Edits to a nanobody against an actinomycete acyl carrier protein

The target is an acyl carrier protein from Actinomycetes: MPELTLEDHSRIKKIVCGVLEVDPDGLTDTDGFEDHGIDSVKAIEIITILEDELDITIDLAELERITNLERVYEIVATAR

The starting nanobody, numbered sequentially rather than by an antibody scheme, is: EVQLVESGGGLVQAGGSLRLSCVASGIILSRSAMAWYRQPPGNERDWVATISRKRTIYADSVKGRFTVSRDNAKNTLYLQMNSLEPEDTATYYCWDIRRRIWGQGTLVTVSS

Co-folded model of the target and the binder:
């Protein structure tokens, strides 16, 4: 199983925080996106940018798992 | 400086078709991740479709009826809508995902 580098984590966090319009310094890996205005539209945006930036394909069944950074890291690691 | 302008909306009977256009300026549309969204009257914004360099994906409610395409020469994004139903009535917007820029919208009304 390929592991995400520190660079990968930083890049993913920037993408997620950009969509949520949250300061990266203010978001921990376990903070729920629900508190930051996530909805299904923003979840699609996150997946689309991640796929394009990281050249991966994410199963749309994963939309329900776009709930905090830990889950996003797992989703990306699995899709590699 | 980036602008997105939607057009092509109007009144159409159920079962009909329309093609919406989104003309972009200040960006290279063929290299951008773009989306179509719609806002039904009195409701929240709904995702319709996304087009990126990797793939085009559609919401289940429009799959098989709507098609997204681009015309690089005109820097224009299209939404071809077939088999329209009254529930498709909405203001339709194109959206530049990375820049988070909306167009002004174009109204589609589908009558029964």
């Amino acid at each position: 199983m390929p592991e995400l580098t520190l660079e990968d984590h930083s890049r993913i966090k920037k993408i997620v925080c950009g969509v949520l319009e949250v300061d990266p310094d203010g978001l921990t890996d376990t903070d729920g996106f629900e508190d930051h205005g996530i909805d299904s539209v923003k979840a699609i945006e996150i997946i689309t940018i991640l796929e394009d930036e990281l050249d991966i394909t994410i199963d749309l069944a994963e939309l329900e798992r776009i709930t905090n950074l830990e889950r996003v890291y797992e989703i990306v690691a699995t899709a590699r | 400086e980036v602008q997105l302008v939607e057009s092509g909306g109007g009144l159409v009977q159920a079962g009909g078709s329309l093609r919406l256009s989104c003309v972009a300026s200040g960006i290279i549309l063929s290299r951008s991740a773009m989306a179509w969204y719609r806002q039904p009257p009195g409701n929240e914004r709904d995702w319709v479709a996304t087009i990126s360099r990797k793939r085009t994906i559609y919401a289940d409610s429009v799959k098989g009826r709507f098609t997204v395409s681009r015309d690089n020469a005109k820097n224009t994004l299209y939404l071809q809508m077939n088999s329209l139903e009254p529930e498709d009535t909405a203001t339709y917007y194109c959206w530049d995902i990375r820049r988070r820029i909306w167009g002004q919208g174009t109204l589609v009304t589908v009558s029964s």

Every structure and effect described here is a prediction, and none rests on a binding measurement.

The first candidate carries p.Arg55Val in the binder's CDR2, where arginine forms a salt bridge with target Glu51 and a hydrogen bond to the backbone of target Ile58. It is predicted to bind worse than the starting design, which remains the template, the best design so far. No reliable placement on the target emerges, probably because a short, apolar valine can supply neither interaction.

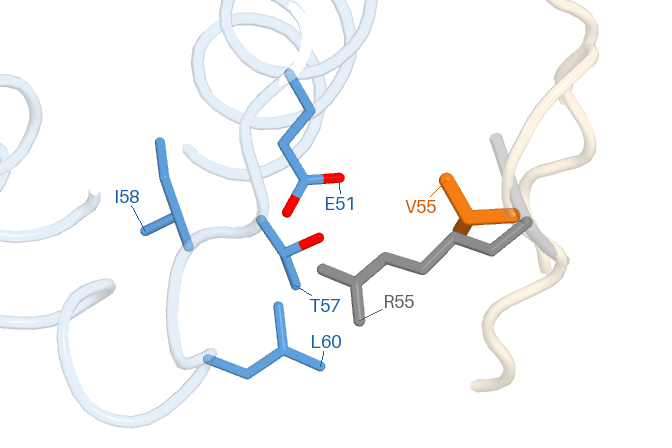
The edit p.Arg55Val, laid onto the template's pose near target Glu51 and Ile58, with the old side chain gray, the new one orange and target residues blue. Here and below, any dashes link polar atoms that lie close in one sampled model; the text counts only contacts that most of the models share.

Also in CDR2, p.Arg53Pro replaces an arginine that pairs with target Asp52. The candidate outperforms the template in silico and takes its place. Proline makes no lasting target contact, and binder Arg55 gains packing against target Leu60, while contacts with target Thr48 and Val19 are lost. These changes do not readily explain the gain, though proline may steady the loop.

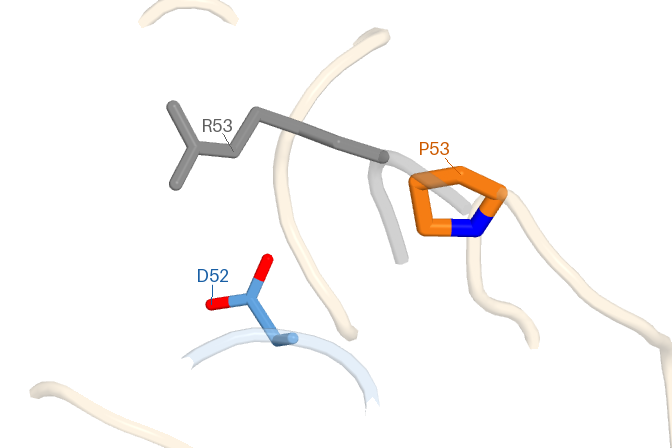
The edit p.Arg53Pro beside target Asp52.

The next candidate combines p.Ser52Val in CDR2 with p.Ile97Trp in CDR3. The serine grazes target Thr48, and the isoleucine rests against target Glu45 and Ile49. The result is a large predicted loss. The complex cannot be modelled with confidence; tryptophan may be too bulky against the target helix, but the valine could also be responsible.

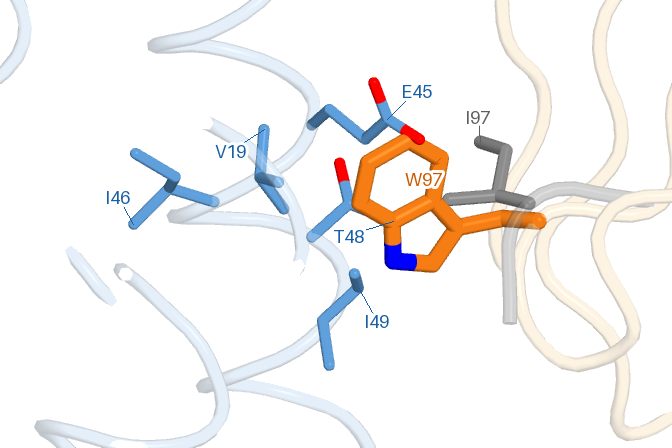
The edit p.Ile97Trp, laid onto the template's pose near target Glu45, Thr48 and Ile49.

In CDR2, p.Lys54Trp removes a lysine that lies against target Glu51 and forms a salt bridge with target Asp55. This candidate ranks lower than the template. Its binding mode is uncertain, and the likely cost is the exchange of a flexible cation for a large neutral ring beside acidic residues.

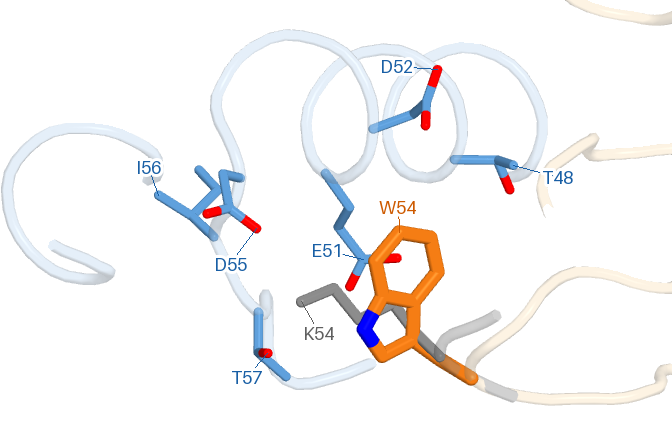
The edit p.Lys54Trp among target Glu51, Asp52 and Asp55.

The edits p.Ile57Leu in CDR2 and p.Arg100Asp in CDR3 come together. The isoleucine contacts target Leu60, while the arginine, in this template, only brushes target Gly18 and Val19. The candidate is predicted to bind much worse. It finds no dependable pose. An aspartate may be repelled by this acidic target, although its effect cannot be separated from that of the leucine.

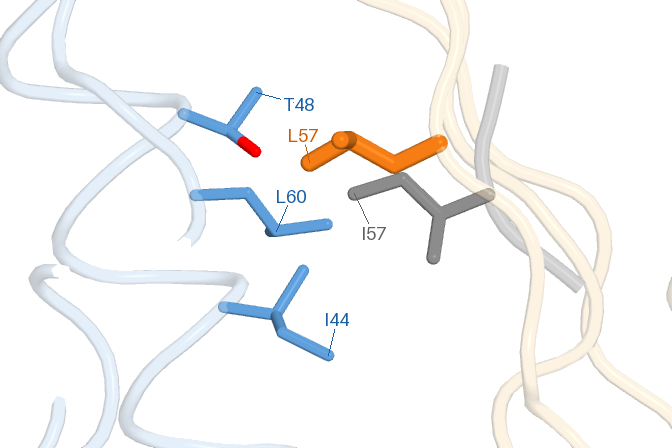
The edit p.Ile57Leu near target Ile44, Thr48 and Leu60.

With p.Trp95Ala, CDR3 loses a tryptophan that makes only marginal contact with target Glu45. The candidate ranks about level with the template, which is retained. Alanine has no persistent contact, and binder Trp47 trades target Val41 for Ser40 and Leu63. The large ring at position 95 therefore seems to contribute little.

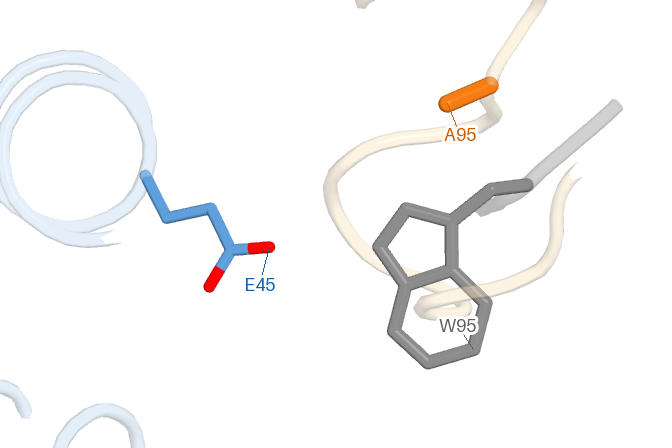
The edit p.Trp95Ala beside target Glu45.

Returning to CDR2, p.Arg55Asn replaces the arginine that now engages target Glu51, Leu60 and the Ile58 backbone. The candidate underperforms in silico by a wide margin. No credible complex is obtained. Asparagine can donate hydrogen bonds, but like valine it is short and uncharged, which suggests that this site needs reach and positive charge rather than polarity alone.

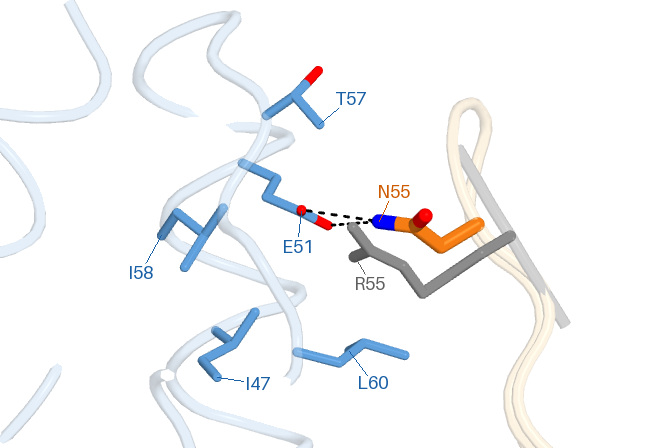
The edit p.Arg55Asn near target Glu51, Ile58 and Leu60.

In CDR1, p.Arg31Lys alters a residue that hardly reaches target Asp52. Predicted binding is essentially unchanged, and the edit is not carried forward. Lysine is just as peripheral, as might be expected of a conservative exchange at the rim, although the salt bridge from binder Arg98 to target Glu53 disappears.

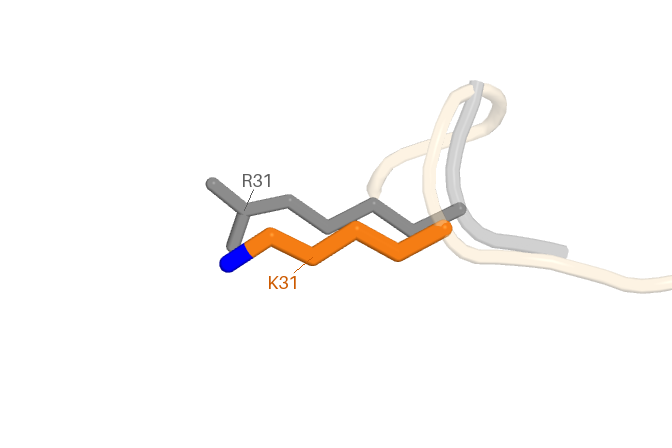
The edit p.Arg31Lys, with no target residue close enough to be drawn.

Nearby in CDR1, p.Ala33His enlarges a side chain that has only a glancing contact with target Thr48. This brings a predicted gain, and the candidate becomes the template. Histidine settles against target Ile49 and Asp52, and binder Pro53 and Lys54 also come into contact with that aspartate. Although binder Ile97 loses its contact with target Ile49, the ring plausibly fills space that alanine leaves empty, with a polarity suited to the neighboring carboxylate.

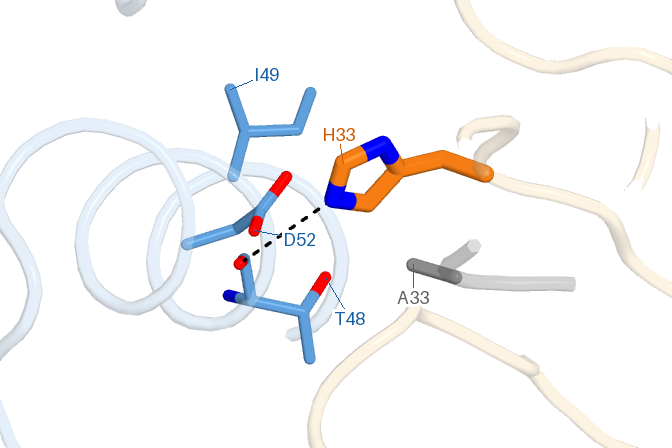
The edit p.Ala33His facing target Thr48, Ile49 and Asp52.

The CDR3 edit p.Arg100Ser removes an arginine that, in the new template, forms a salt bridge with target Glu21 and a hydrogen bond to the backbone of target Val19. The candidate is predicted to bind worse. Serine scarcely reaches the glutamate, and the missing charge pair is the likely reason.

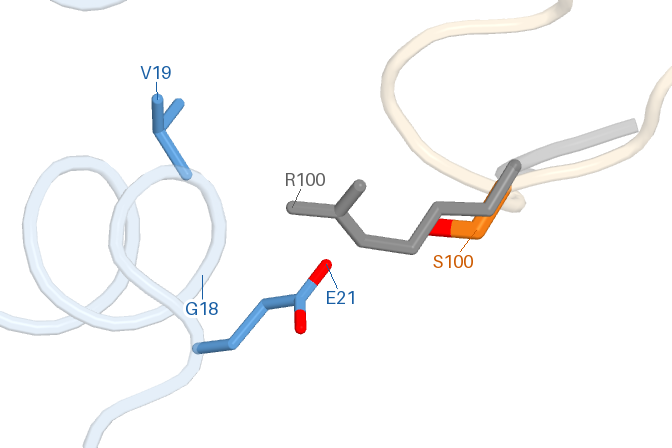
The edit p.Arg100Ser near target Gly18, Val19 and Glu21.

Another candidate joins p.Ser52Arg in CDR2 to p.Arg98Leu in CDR3. The serine lightly touches target Thr48, while the arginine lies on target Ile49 and pairs with target Glu53. Together the edits rank far below the template. The binder shifts: its Arg52 forms a salt bridge with target Glu51 and its Leu98 meets target Thr48, Ile49 and Asp52, but its His33 loses hold of Ile49 and Asp52. The new contacts apparently fail to make up for the disturbed pose and the lost Glu53 pairing, and neither edit can be blamed alone.

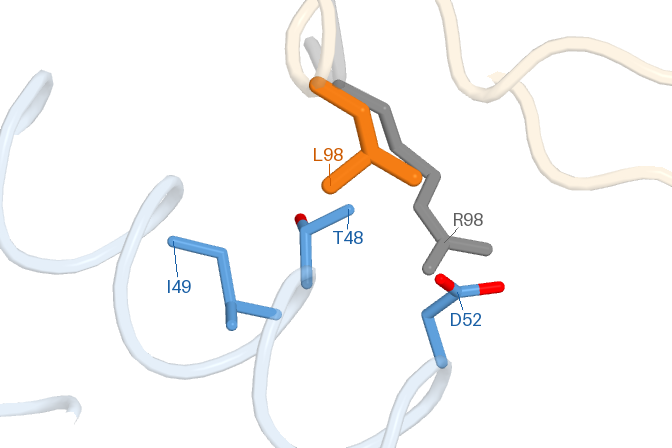
The edit p.Arg98Leu near target Thr48, Ile49 and Asp52, with the template laid onto the new pose.

Within CDR3, p.Ile97Val is paired with p.Arg100Lys. The isoleucine sits against target Glu45, and the arginine engages target Glu21 and the Val19 backbone. The candidate is predicted to bind better, and both edits pass into the template. Valine keeps the Glu45 contact, lysine keeps the Glu21 salt bridge without the backbone hydrogen bond, and binder Ser52 now rests on target Thr48. The smaller side chains may let the binder seat more closely, but the credit cannot be assigned to either one.

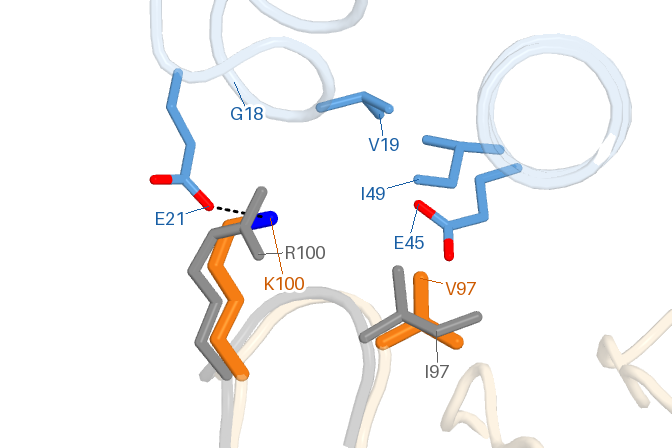
The edits p.Arg100Lys and p.Ile97Val near target Glu21, Glu45 and Ile49.

The edit p.Lys100Glu reverses the charge of the CDR3 residue paired with target Glu21. The candidate underperforms the template in silico. The new glutamate lies close to Glu21, so repulsion presumably replaces attraction. Taken with the serine result, this points to a preference for a cation at position 100.

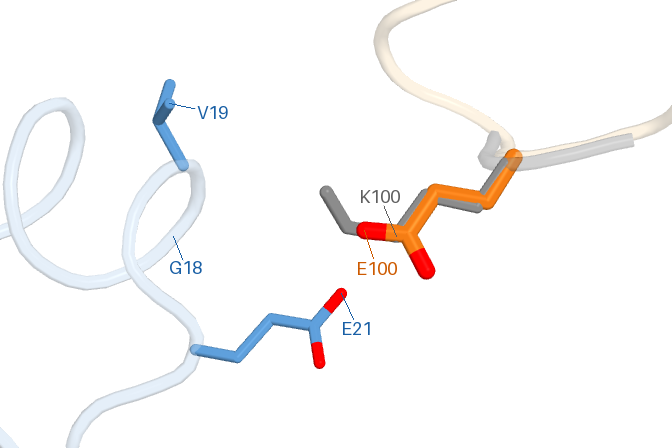
The edit p.Lys100Glu near target Val19 and Glu21.

Next, p.Arg31Lys in CDR1 accompanies p.Arg55Gly in CDR2. Binder Arg31 merely skims target Asp52, whereas Arg55 lies across target Thr48 and Leu60 and bonds with Glu51 and the Ile58 backbone. A large predicted loss follows. The binder has no well-defined position on the target. Because p.Arg31Lys alone makes little difference on an earlier template, the removal of the Arg55 side chain is the probable cause.

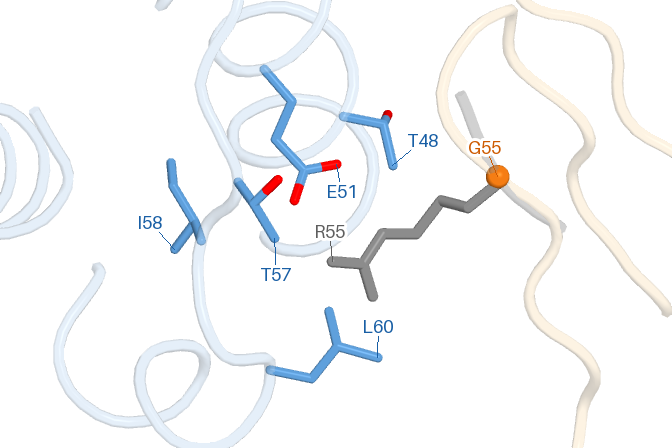
The edit p.Arg55Gly, laid onto the template's pose near target Thr48, Glu51, Ile58 and Leu60.

Threonine enters both CDR2 and CDR3 with p.Ser52Thr and p.Arg98Thr. The serine contacts target Thr48, and the arginine contacts target Ile49 while forming a salt bridge with Glu53. This candidate ranks much lower. The threonines preserve the packing on Thr48 and Ile49, but the salt bridge is gone, and binder His33 and Lys54 leave target Asp52, with His33 gaining a hydrogen bond to Thr48. The lost charge pair is a plausible cause, although crowding at position 52 may contribute.

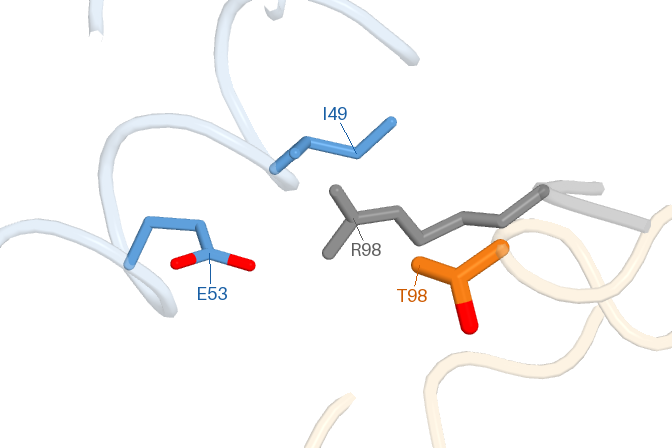
The edit p.Arg98Thr near target Ile49 and Glu53.

In CDR2, p.Ile57Phe replaces an isoleucine nestled against target Ile44 and Leu60. The candidate performs about as well as the template in silico and is not adopted. Phenylalanine keeps these contacts and adds target Thr48, while binder His33 and Lys54 lose contact with target Asp52. The hydrophobic patch seems to accept a larger residue, with the added packing perhaps offset elsewhere.

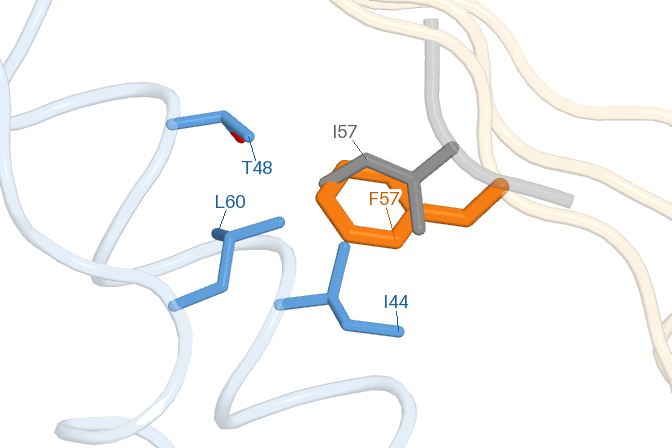
The edit p.Ile57Phe against target Ile44, Thr48 and Leu60.

The best design overall carries p.Ala33His, p.Arg53Pro, p.Ile97Val and p.Arg100Lys. It is predicted to bind far better than the starting nanobody, and its interface is modelled with confidence.

Its sequence is: EVQLVESGGGLVQAGGSLRLSCVASGIILSRSHMAWYRQPPGNERDWVATISPKRTIYADSVKGRFTVSRDNAKNTLYLQMNSLEPEDTATYYCWDVRRKIWGQGTLVTVSS

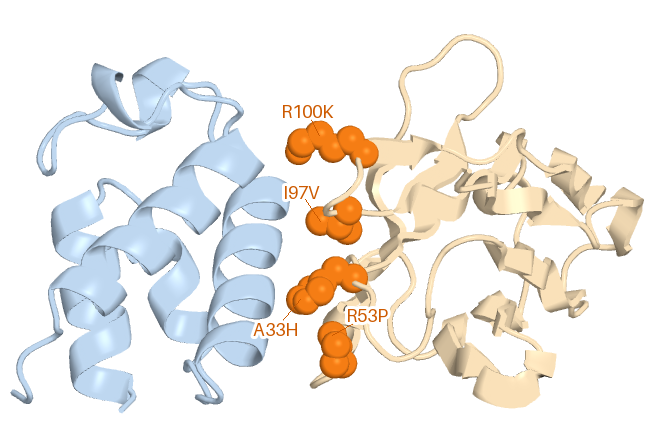
The final complex, with the target pale blue, the binder pale orange and the side chains that differ from the start as orange spheres.

Against this target, the predictions favor long, positively charged side chains facing the acidic residues around a partly hydrophobic helical face. The clearest case is binder Arg55, which joins target Glu51 to the Ile58 backbone and for which no tested replacement serves. Binder Lys54 is favored opposite target Asp55, and lysine or arginine at position 100 opposite target Glu21. Binder Arg98 opposite target Glu53 also appears worth keeping, although it is only ever changed together with position 52. Not every salt bridge is needed, since proline is preferred to arginine at position 53.

Between these charges, the predictions favor histidine at binder position 33, which packs against target Thr48 and Ile49 and hydrogen-bonds to Asp52 in the final model. Binder Trp47 and a hydrophobic residue at position 57, isoleucine or phenylalanine, cover target Val41, Ile44 and Leu60, while positions 31 and 95 tolerate the edits tried. The predictions argue against short, uncharged residues at position 55, tryptophan at 54, and neutral or acidic residues at 100. On weaker evidence from paired edits, they also favor keeping serine at 52 and a compact aliphatic residue at 97.